Side-chain replacements in a minibinder against a VbhA antitoxin domain

The binder covers a mostly helical surface on an antitoxin VbhA domain-containing protein from Hyphomicrobiales. An alanine-rich stretch lies beside larger nonpolar and aromatic side chains, bordered by lysines, arginines and a loop carrying a tyrosine. The binder is a helical minibinder of 89 residues. All structures here are computed rather than measured, as is every verdict on whether binding rises, falls or holds steady.

Target sequence: MDQDRPDRSPKAIAKRQKAADQARAANIRAGYTHDPFLEEVTARYVAGEISREEMQDLLIRKFSRT

Starting binder sequence: SSEEEEMKLFLMLMVQFSADFVEKIKKAKTKKEREKYIRKLKTVRKLFKERGQKEYADIINELIKAGEKVDFKKLDEAKEKLIEVHKAQ

Predicted structure:
């Protein structure tokens, strides 16, 4: 399987951070707050450690179990 | 673009939260708990509308109505529709 990694340049990180900040605001409005797992996965996505698809897979596994 | 990436992340998270709320509704032991998650779905519907996502908002409305009727079959069907629409992105 391909080992494609998200762009880790400062510009790409800042772009993902901005997107994550806006998504956090929506999360709070939906009443979904202070989830340590979601925070960790989001930070990894912003840093480029995981792709958006990998983030989705992790969240699906976590939330689908409950 | 940054705007495009933000929208994709928003959609992914709102779909995931909605699916979680559906499971919470099915597991709820009281009407009060069920109504809590229905209110959260109403907020998600509003957020989709604010972002011009009418198709998503309409599906969330199906989830709300099914939750209010305690119709778990329709709840699951609408959840699957939501996920299918998201996959087509």
């Amino acid at each position: 399987m391909d080992q494609d990694r998200p762009d880790r340049s400062p510009k790409a990180i800042a772009k993902r951070q901005k997107a994550a900040d806006q998504a956090r605001a929506a999360n709070i409005r939906a009443g979904y707050t202070h989830d340590p797992f979601l925070e960790e996965v989001t930070a990894r996505y912003v840093a480029g450690e995981i792709s958006r698809e990998e983030m989705q897979d992790l969240l699906i596994r976590k939330f689908s179990r409950t | 673009s940054s705007e495009e990436e933000e929208m994709k992340l928003f959609l992914m998270l709102m779909v995931q939260f909605s699916a979680d709320f559906v499971e919470k509704i099915k597991k709820a032991k009281t009407k009060k708990e069920r109504e809590k998650y229905i209110r959260k779905l109403k907020t998600v519907r509003k957020l989709f509308k604010e972002r011009g996502q009418k198709e998503y908002a309409d599906i969330i409305n199906e989830l709300i109505k099914a939750g209010e009727k305690v119709d778990f079959k329709k709840l699951d069907e609408a959840k699957e529709k939501l996920i299918e629409v998201h996959k087509a992105q």

Every replacement is made in the binder, and each step starts from the best design so far.

1. Met14Tyr + Phe17Pro + Phe21Asn versus the starting design: weaker predicted binding. In binder helix 1, Met14 rests on target Ala26, Phe17 on target Asn27, Tyr32 and Leu38, and Phe21 on target Tyr32. The variant has no reliable placement on the target. Proline probably disrupts the helix, though its effect cannot be separated from the other two.

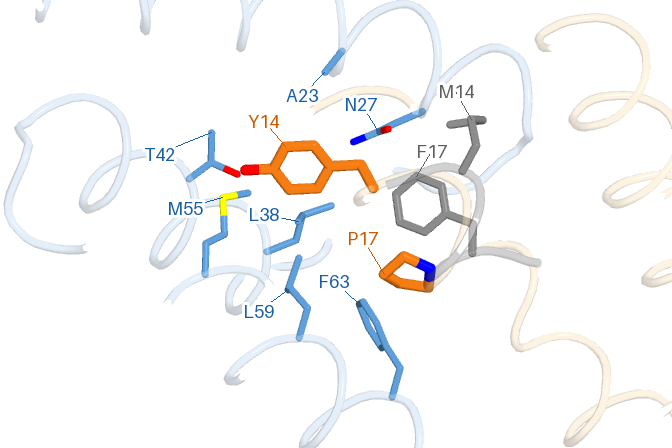
Met14Tyr and Phe17Pro are overlaid on the earlier pose near target Ala23, Asn27 and Leu38, with old side chains gray, new ones orange and target residues blue. These views use one predicted model apiece and draw its polar contacts as dashes; a bond that most other predictions lack is treated as absent in the text.

2. With Met12Trp + Lys27Leu + Lys40Gln, the binder is predicted to hold the target less firmly. Binder Met12 lies against target Arg52, Met55 and Gln56, binder Lys40 hydrogen-bonds to the backbone of target Gly31, and binder Lys27 has no lasting contact. The new arrangement is uncertain, but tryptophan may crowd a site that suits flexible methionine.

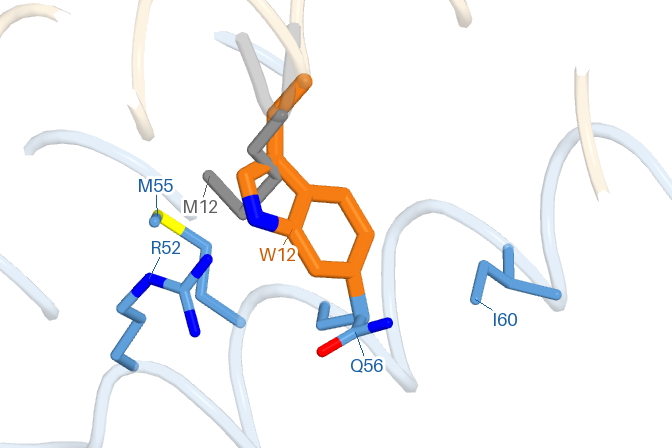
Met12Trp is shown with target Arg52, Met55, Gln56 and Ile60.

3. Computationally, the binder carrying Leu9Met + Phe10Arg compares unfavorably with the best design so far. Binder Leu9 sits among target Ala19, Ala20, Ala23, Tyr45 and Met55, while binder Phe10 covers target Ala26. No dependable complex emerges, and one possible reason is that charged arginine is a poor cover for alanine.

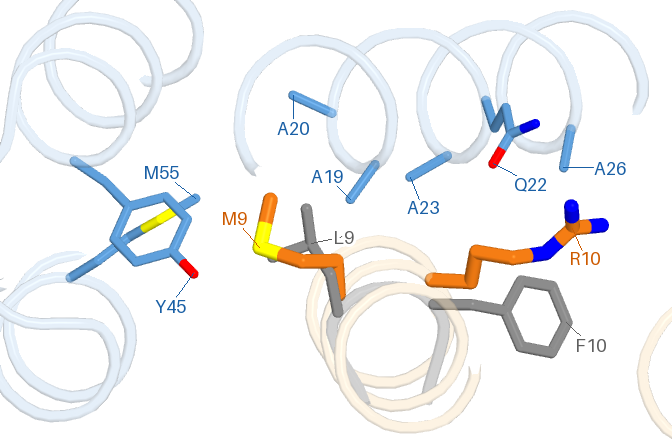
Leu9Met and Phe10Arg appear beside target Ala19, Ala23, Ala26 and Tyr45.

4. The Glu5Val + Lys8Ala variant is modelled as a worse binder than the best design so far. Binder Glu5 hydrogen-bonds to target Tyr45 and forms a salt bridge with target Arg52, which binder Lys8 also touches despite their like charges. The variant's contacts are unresolved. Valine can make neither polar bond, which may outweigh any relief from removing the lysine.

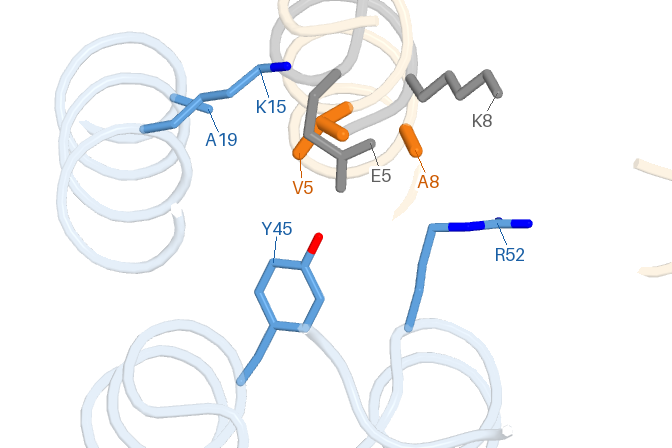
Glu5Val and Lys8Ala are drawn with target Tyr45 and Arg52.

5. Introduce Met14Phe + Asp20Val and the result is a predicted decline in binding. Binder Met14 touches target Ala26, and binder Asp20 touches target Phe63. Nonpolar replacements look reasonable for both partners, yet the variant cannot be placed with confidence, and the contacts do not say why.

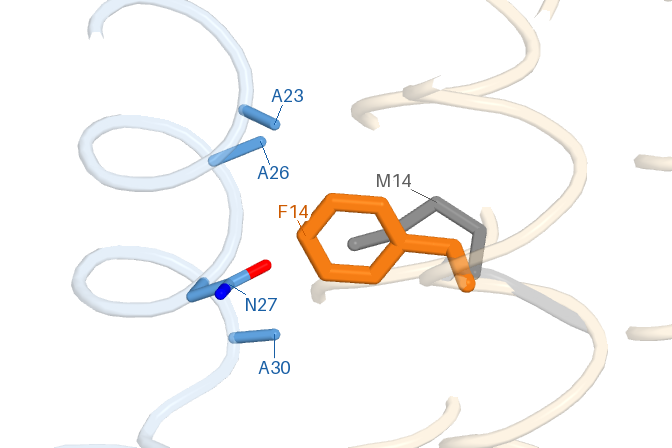
Met14Phe is overlaid on the earlier pose near target Ala26, Asn27 and Ala30.

6. Lys40Arg + Glu50Trp against the best design so far: weaker, by prediction. From binder helix 2, Lys40 bonds to the backbone of target Gly31, and binder Glu50 pairs with target Arg29. Arginine could in principle keep the hydrogen bond, so the lost charge pair is a plausible cause, though there is no trustworthy pose to check.

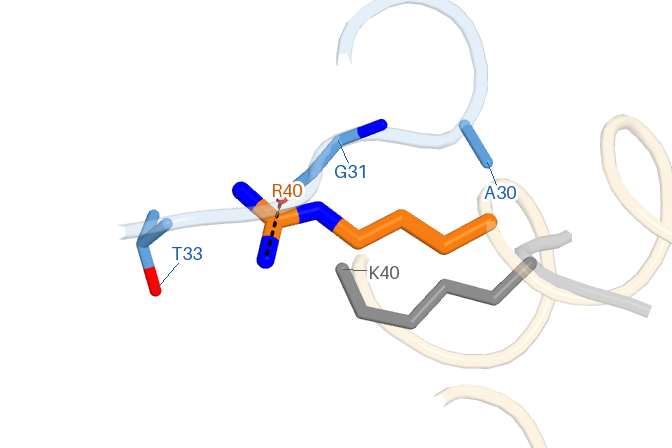
Lys40Arg is shown near target Ala30, Gly31 and Thr33.

7. With Leu9Ile, the binder is expected to grip the target less firmly. This lone replacement shows that shape matters where binder Leu9 meets the target's alanines, Tyr45 and Met55. Isoleucine is equally large and similarly nonpolar but may fit this spot less well; its own contacts remain undetermined.

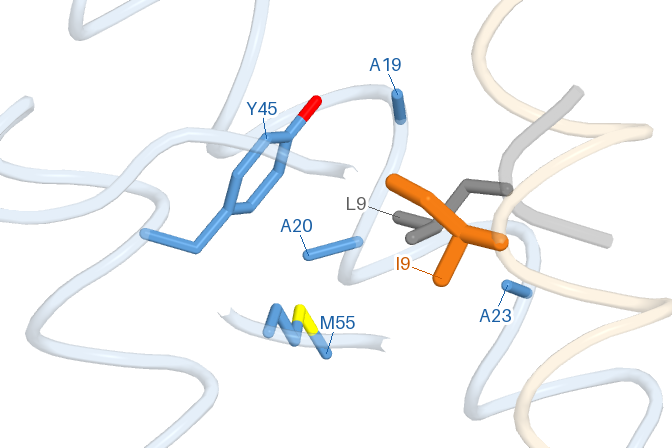
Leu9Ile appears among target Ala19, Ala20, Ala23, Tyr45 and Met55.

8. In the computation, the binder carrying Phe10Leu + Glu23Gln + Lys27Glu binds less favorably than the best design so far. Binder Phe10 covers target Ala26, binder Glu23 only grazes target Thr66, and binder Lys27 has no regular partner. The variant settles into no clear position, perhaps for want of the broad ring also removed in step 3.

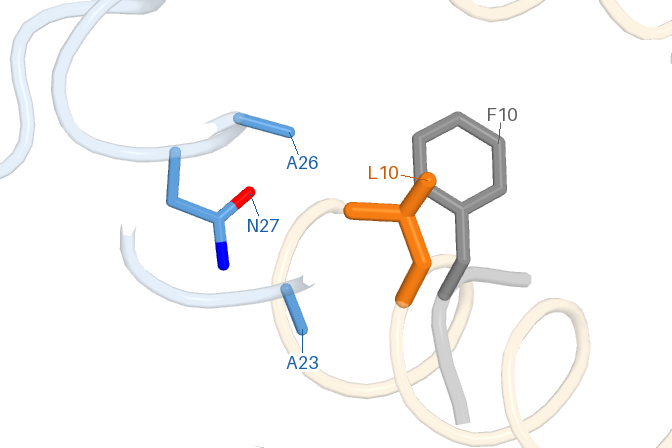
Phe10Leu is drawn with target Ala23, Ala26 and Asn27.

9. The Gln16Met + His86Tyr variant is predicted to be a better binder than the best design so far. Binder Met16 keeps glutamine's contacts with target Leu59, Ile60 and Phe63, without the hydrogen bond to the Ile60 backbone. In binder helix 4, Tyr86 retains histidine's hydrogen bond to target Gln56 and also leans on target Gln56 and Ile60. Elsewhere, binder Lys79 gains a bond to the backbone of target Ser64, while binder Leu9 loses touch with target Ala20 and Ala23. Fuller nonpolar cover around target Ile60 may explain the gain, but neither replacement is tested alone. Both are carried forward.

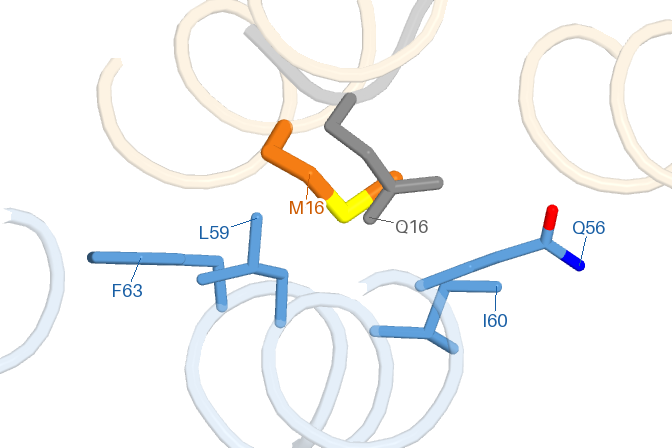
Gln16Met is shown with target Leu59, Ile60 and Phe63.

10. Introduce Met16Gln + Val85Ala and predicted binding falls sharply. Binder Met16 lies on target Leu59, Ile60 and Phe63, whereas binder Val85, in helix 4, has no persistent target contact. Returning a polar amide to this nonpolar patch may be costly, but the variant lacks a reliable pose and either replacement could be responsible.

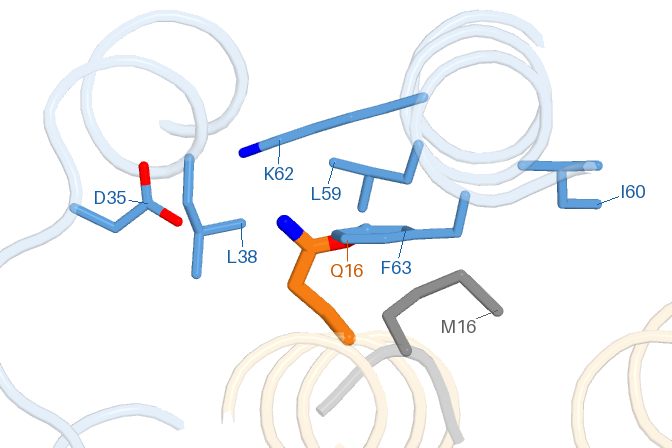
Met16Gln appears near target Asp35, Leu59, Ile60 and Phe63.

11. Ala19Tyr + Glu23Ala + Lys79Glu versus the best design so far: much weaker computed binding. Binder Ala19 brushes target Phe63 and Ser64, binder Glu23 touches target Thr66, and binder Lys79 hydrogen-bonds to target Thr66 and the Ser64 backbone. The new contacts are unknown. Glutamate cannot donate hydrogen bonds as lysine does, and tyrosine may crowd this end of the target.

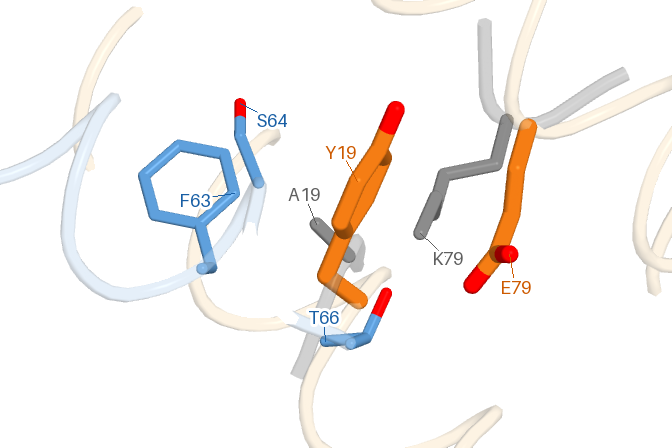
Ala19Tyr and Lys79Glu are drawn with target Phe63, Ser64 and Thr66.

12. With Leu63Ala, the modelled binder holds the target far less firmly. Binder Leu63 sits in helix 3 without a stable target contact, so the interface does not explain why the variant has no convincing pose. Shortening the leucine might loosen the binder's own fold.

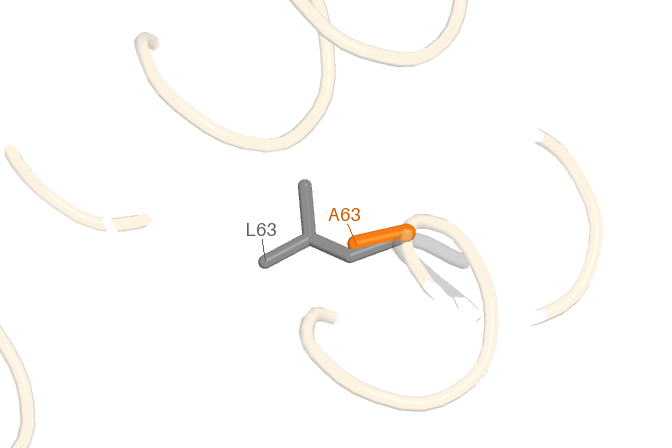
Leu63Ala is overlaid on the earlier pose, with no target residue near enough to draw.

13. Computationally, the binder carrying Glu6Lys compares very unfavorably with the best design so far. Binder Glu6 touches target Ala19 and Gln22. The lysine cannot be located with certainty, but it may be repelled by nearby target Lys18.

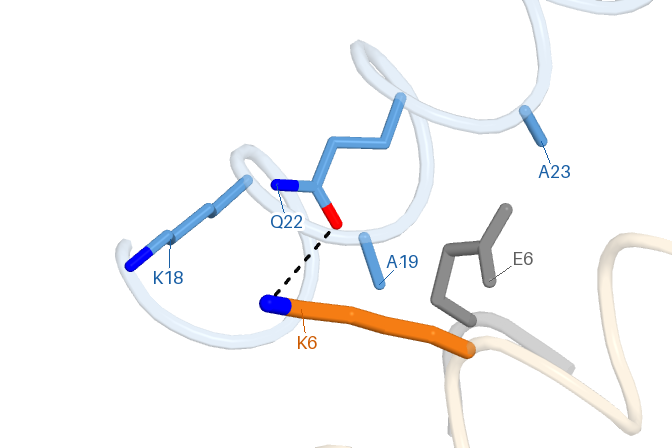
Glu6Lys is shown beside target Lys18, Ala19 and Gln22.

14. The Met16Gln + Phe17Ala + Val85Ala variant is a far better predicted binder than the best design so far. Binder Phe17 contacts target Asn27, Tyr32 and Leu38, and alanine keeps only Tyr32. Binder Gln16 gives up methionine's contacts with target Leu59 and Ile60, keeps target Phe63, and both touches and hydrogen-bonds to target Tyr32. Binder Met12, Leu13 and Leu47 gain contacts with target Arg52, Ala23 and Ala26, respectively, while binder Lys79 loses its bond to target Ser64. Only Phe17Ala separates this variant from step 10, so it accounts for the reversal in this background. Removing the ring plausibly lets the binder settle closer and opens a route for glutamine to the tyrosine, while alanine, unlike the proline of step 1, supports the helix. All three replacements are carried forward.

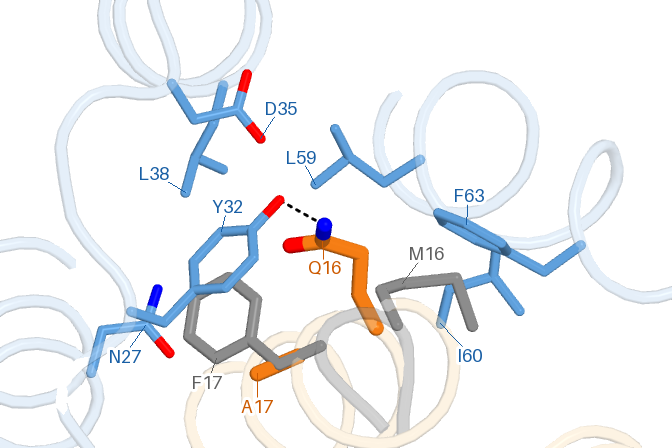
Met16Gln and Phe17Ala appear with target Asn27, Tyr32, Asp35, Leu38 and Phe63.

15. Introduce Leu9Val and there is no clear shift in predicted binding. Binder Leu9 touches target Ala19, Tyr45 and Arg52, and valine keeps Ala19 and Tyr45. Valine branches near the backbone just as isoleucine does, so branching alone cannot explain step 7; its smaller size or the altered interface may make it tolerable. Leucine stays.

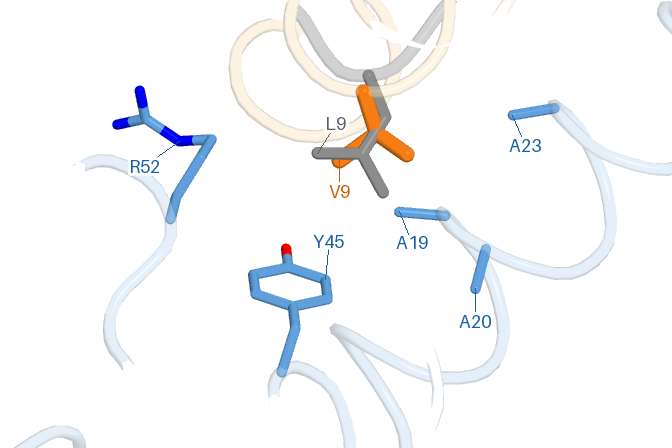
Leu9Val is drawn with target Ala19, Tyr45 and Arg52.

16. Val44Leu against the best design so far: far weaker in the prediction. Binder Val44, in helix 2, makes only glancing contact with target Ala30, and the variant finds no dependable placement. The longer side chain may push on the target or disturb the binder's own packing.

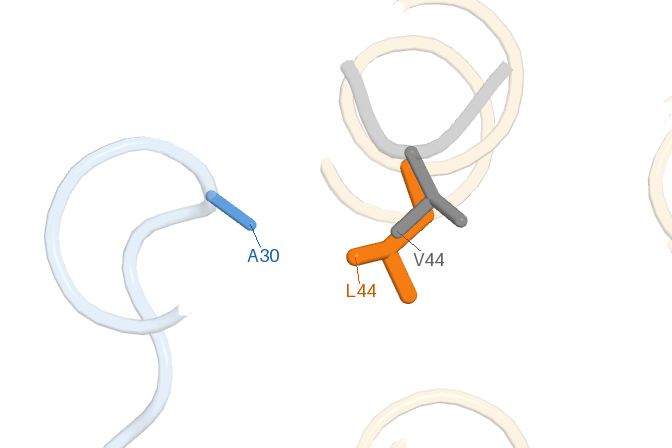
Val44Leu is shown near target Ala30.

17. With Glu84Lys, the binder is predicted to hold the target more firmly. Neither side chain at this position in binder helix 4 keeps a contact with the target, so the contacts leave the gain unexplained. The replacement is kept.

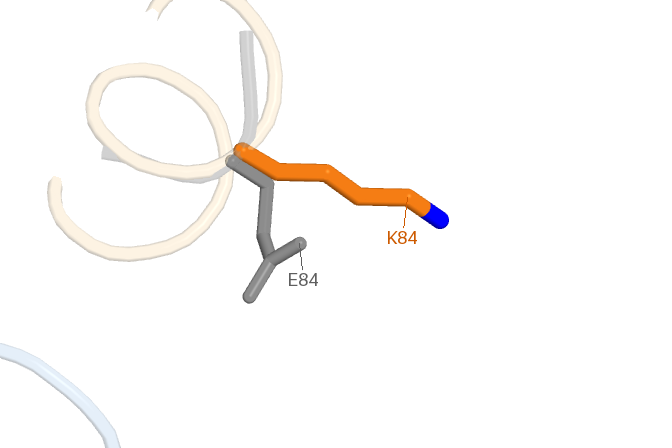
Glu84Lys is shown, with no target residue close enough to draw.

The best design overall comes from step 17 and carries Phe17Ala + Glu84Lys + Val85Ala + His86Tyr, with position 16 back at its original glutamine. Its predicted binding is far better than that of the start, and its interface is modelled with confidence.

Final binder sequence: SSEEEEMKLFLMLMVQASADFVEKIKKAKTKKEREKYIRKLKTVRKLFKERGQKEYADIINELIKAGEKVDFKKLDEAKEKLIKAYKAQ

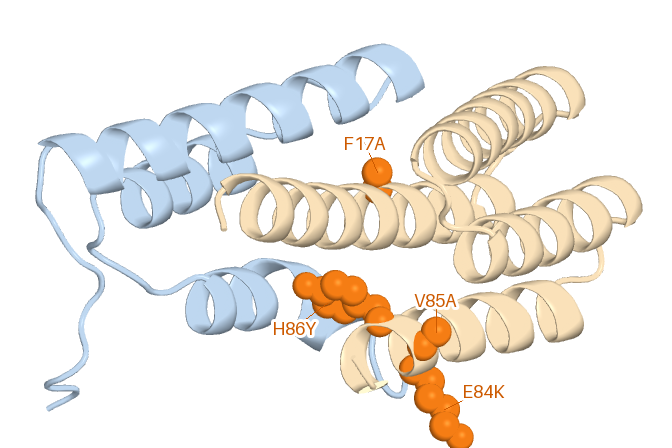
The whole final complex has the target in pale blue and the binder in pale orange, with side chains that differ from the start as orange spheres.

The predictions favor a binder whose first helix carries most of the interface. At one end, acidic binder Glu5 and Glu6 pair with target Arg52 and Lys18, respectively. Nonpolar side chains at binder positions 9, 10, 12, 13 and 14 then cover the target's alanines, Tyr45 and Met55, with leucine or valine serving at position 9. The clearest preference is for a small, helix-friendly alanine at binder position 17 beside Gln16, which in the final model hydrogen-bonds to target Tyr32 and Asp35.

The favored design adds support from two other helices. Binder Lys40 bonds to the backbone of target Gly31, binder Glu50 pairs with target Arg29, and binder Tyr86 combines a hydrogen bond to target Gln56 with contact on target Ile60. Lysine is preferred to glutamate at binder position 84, for no evident reason.

Single replacements argue against lysine at binder position 6, isoleucine at 9, leucine at 44 and alanine at 63. With less certainty, because they come in combinations, the predictions also discourage proline within helix 1, tryptophan at binder position 12, and removal of the binder's Phe10 ring or the acids that pair with target arginines.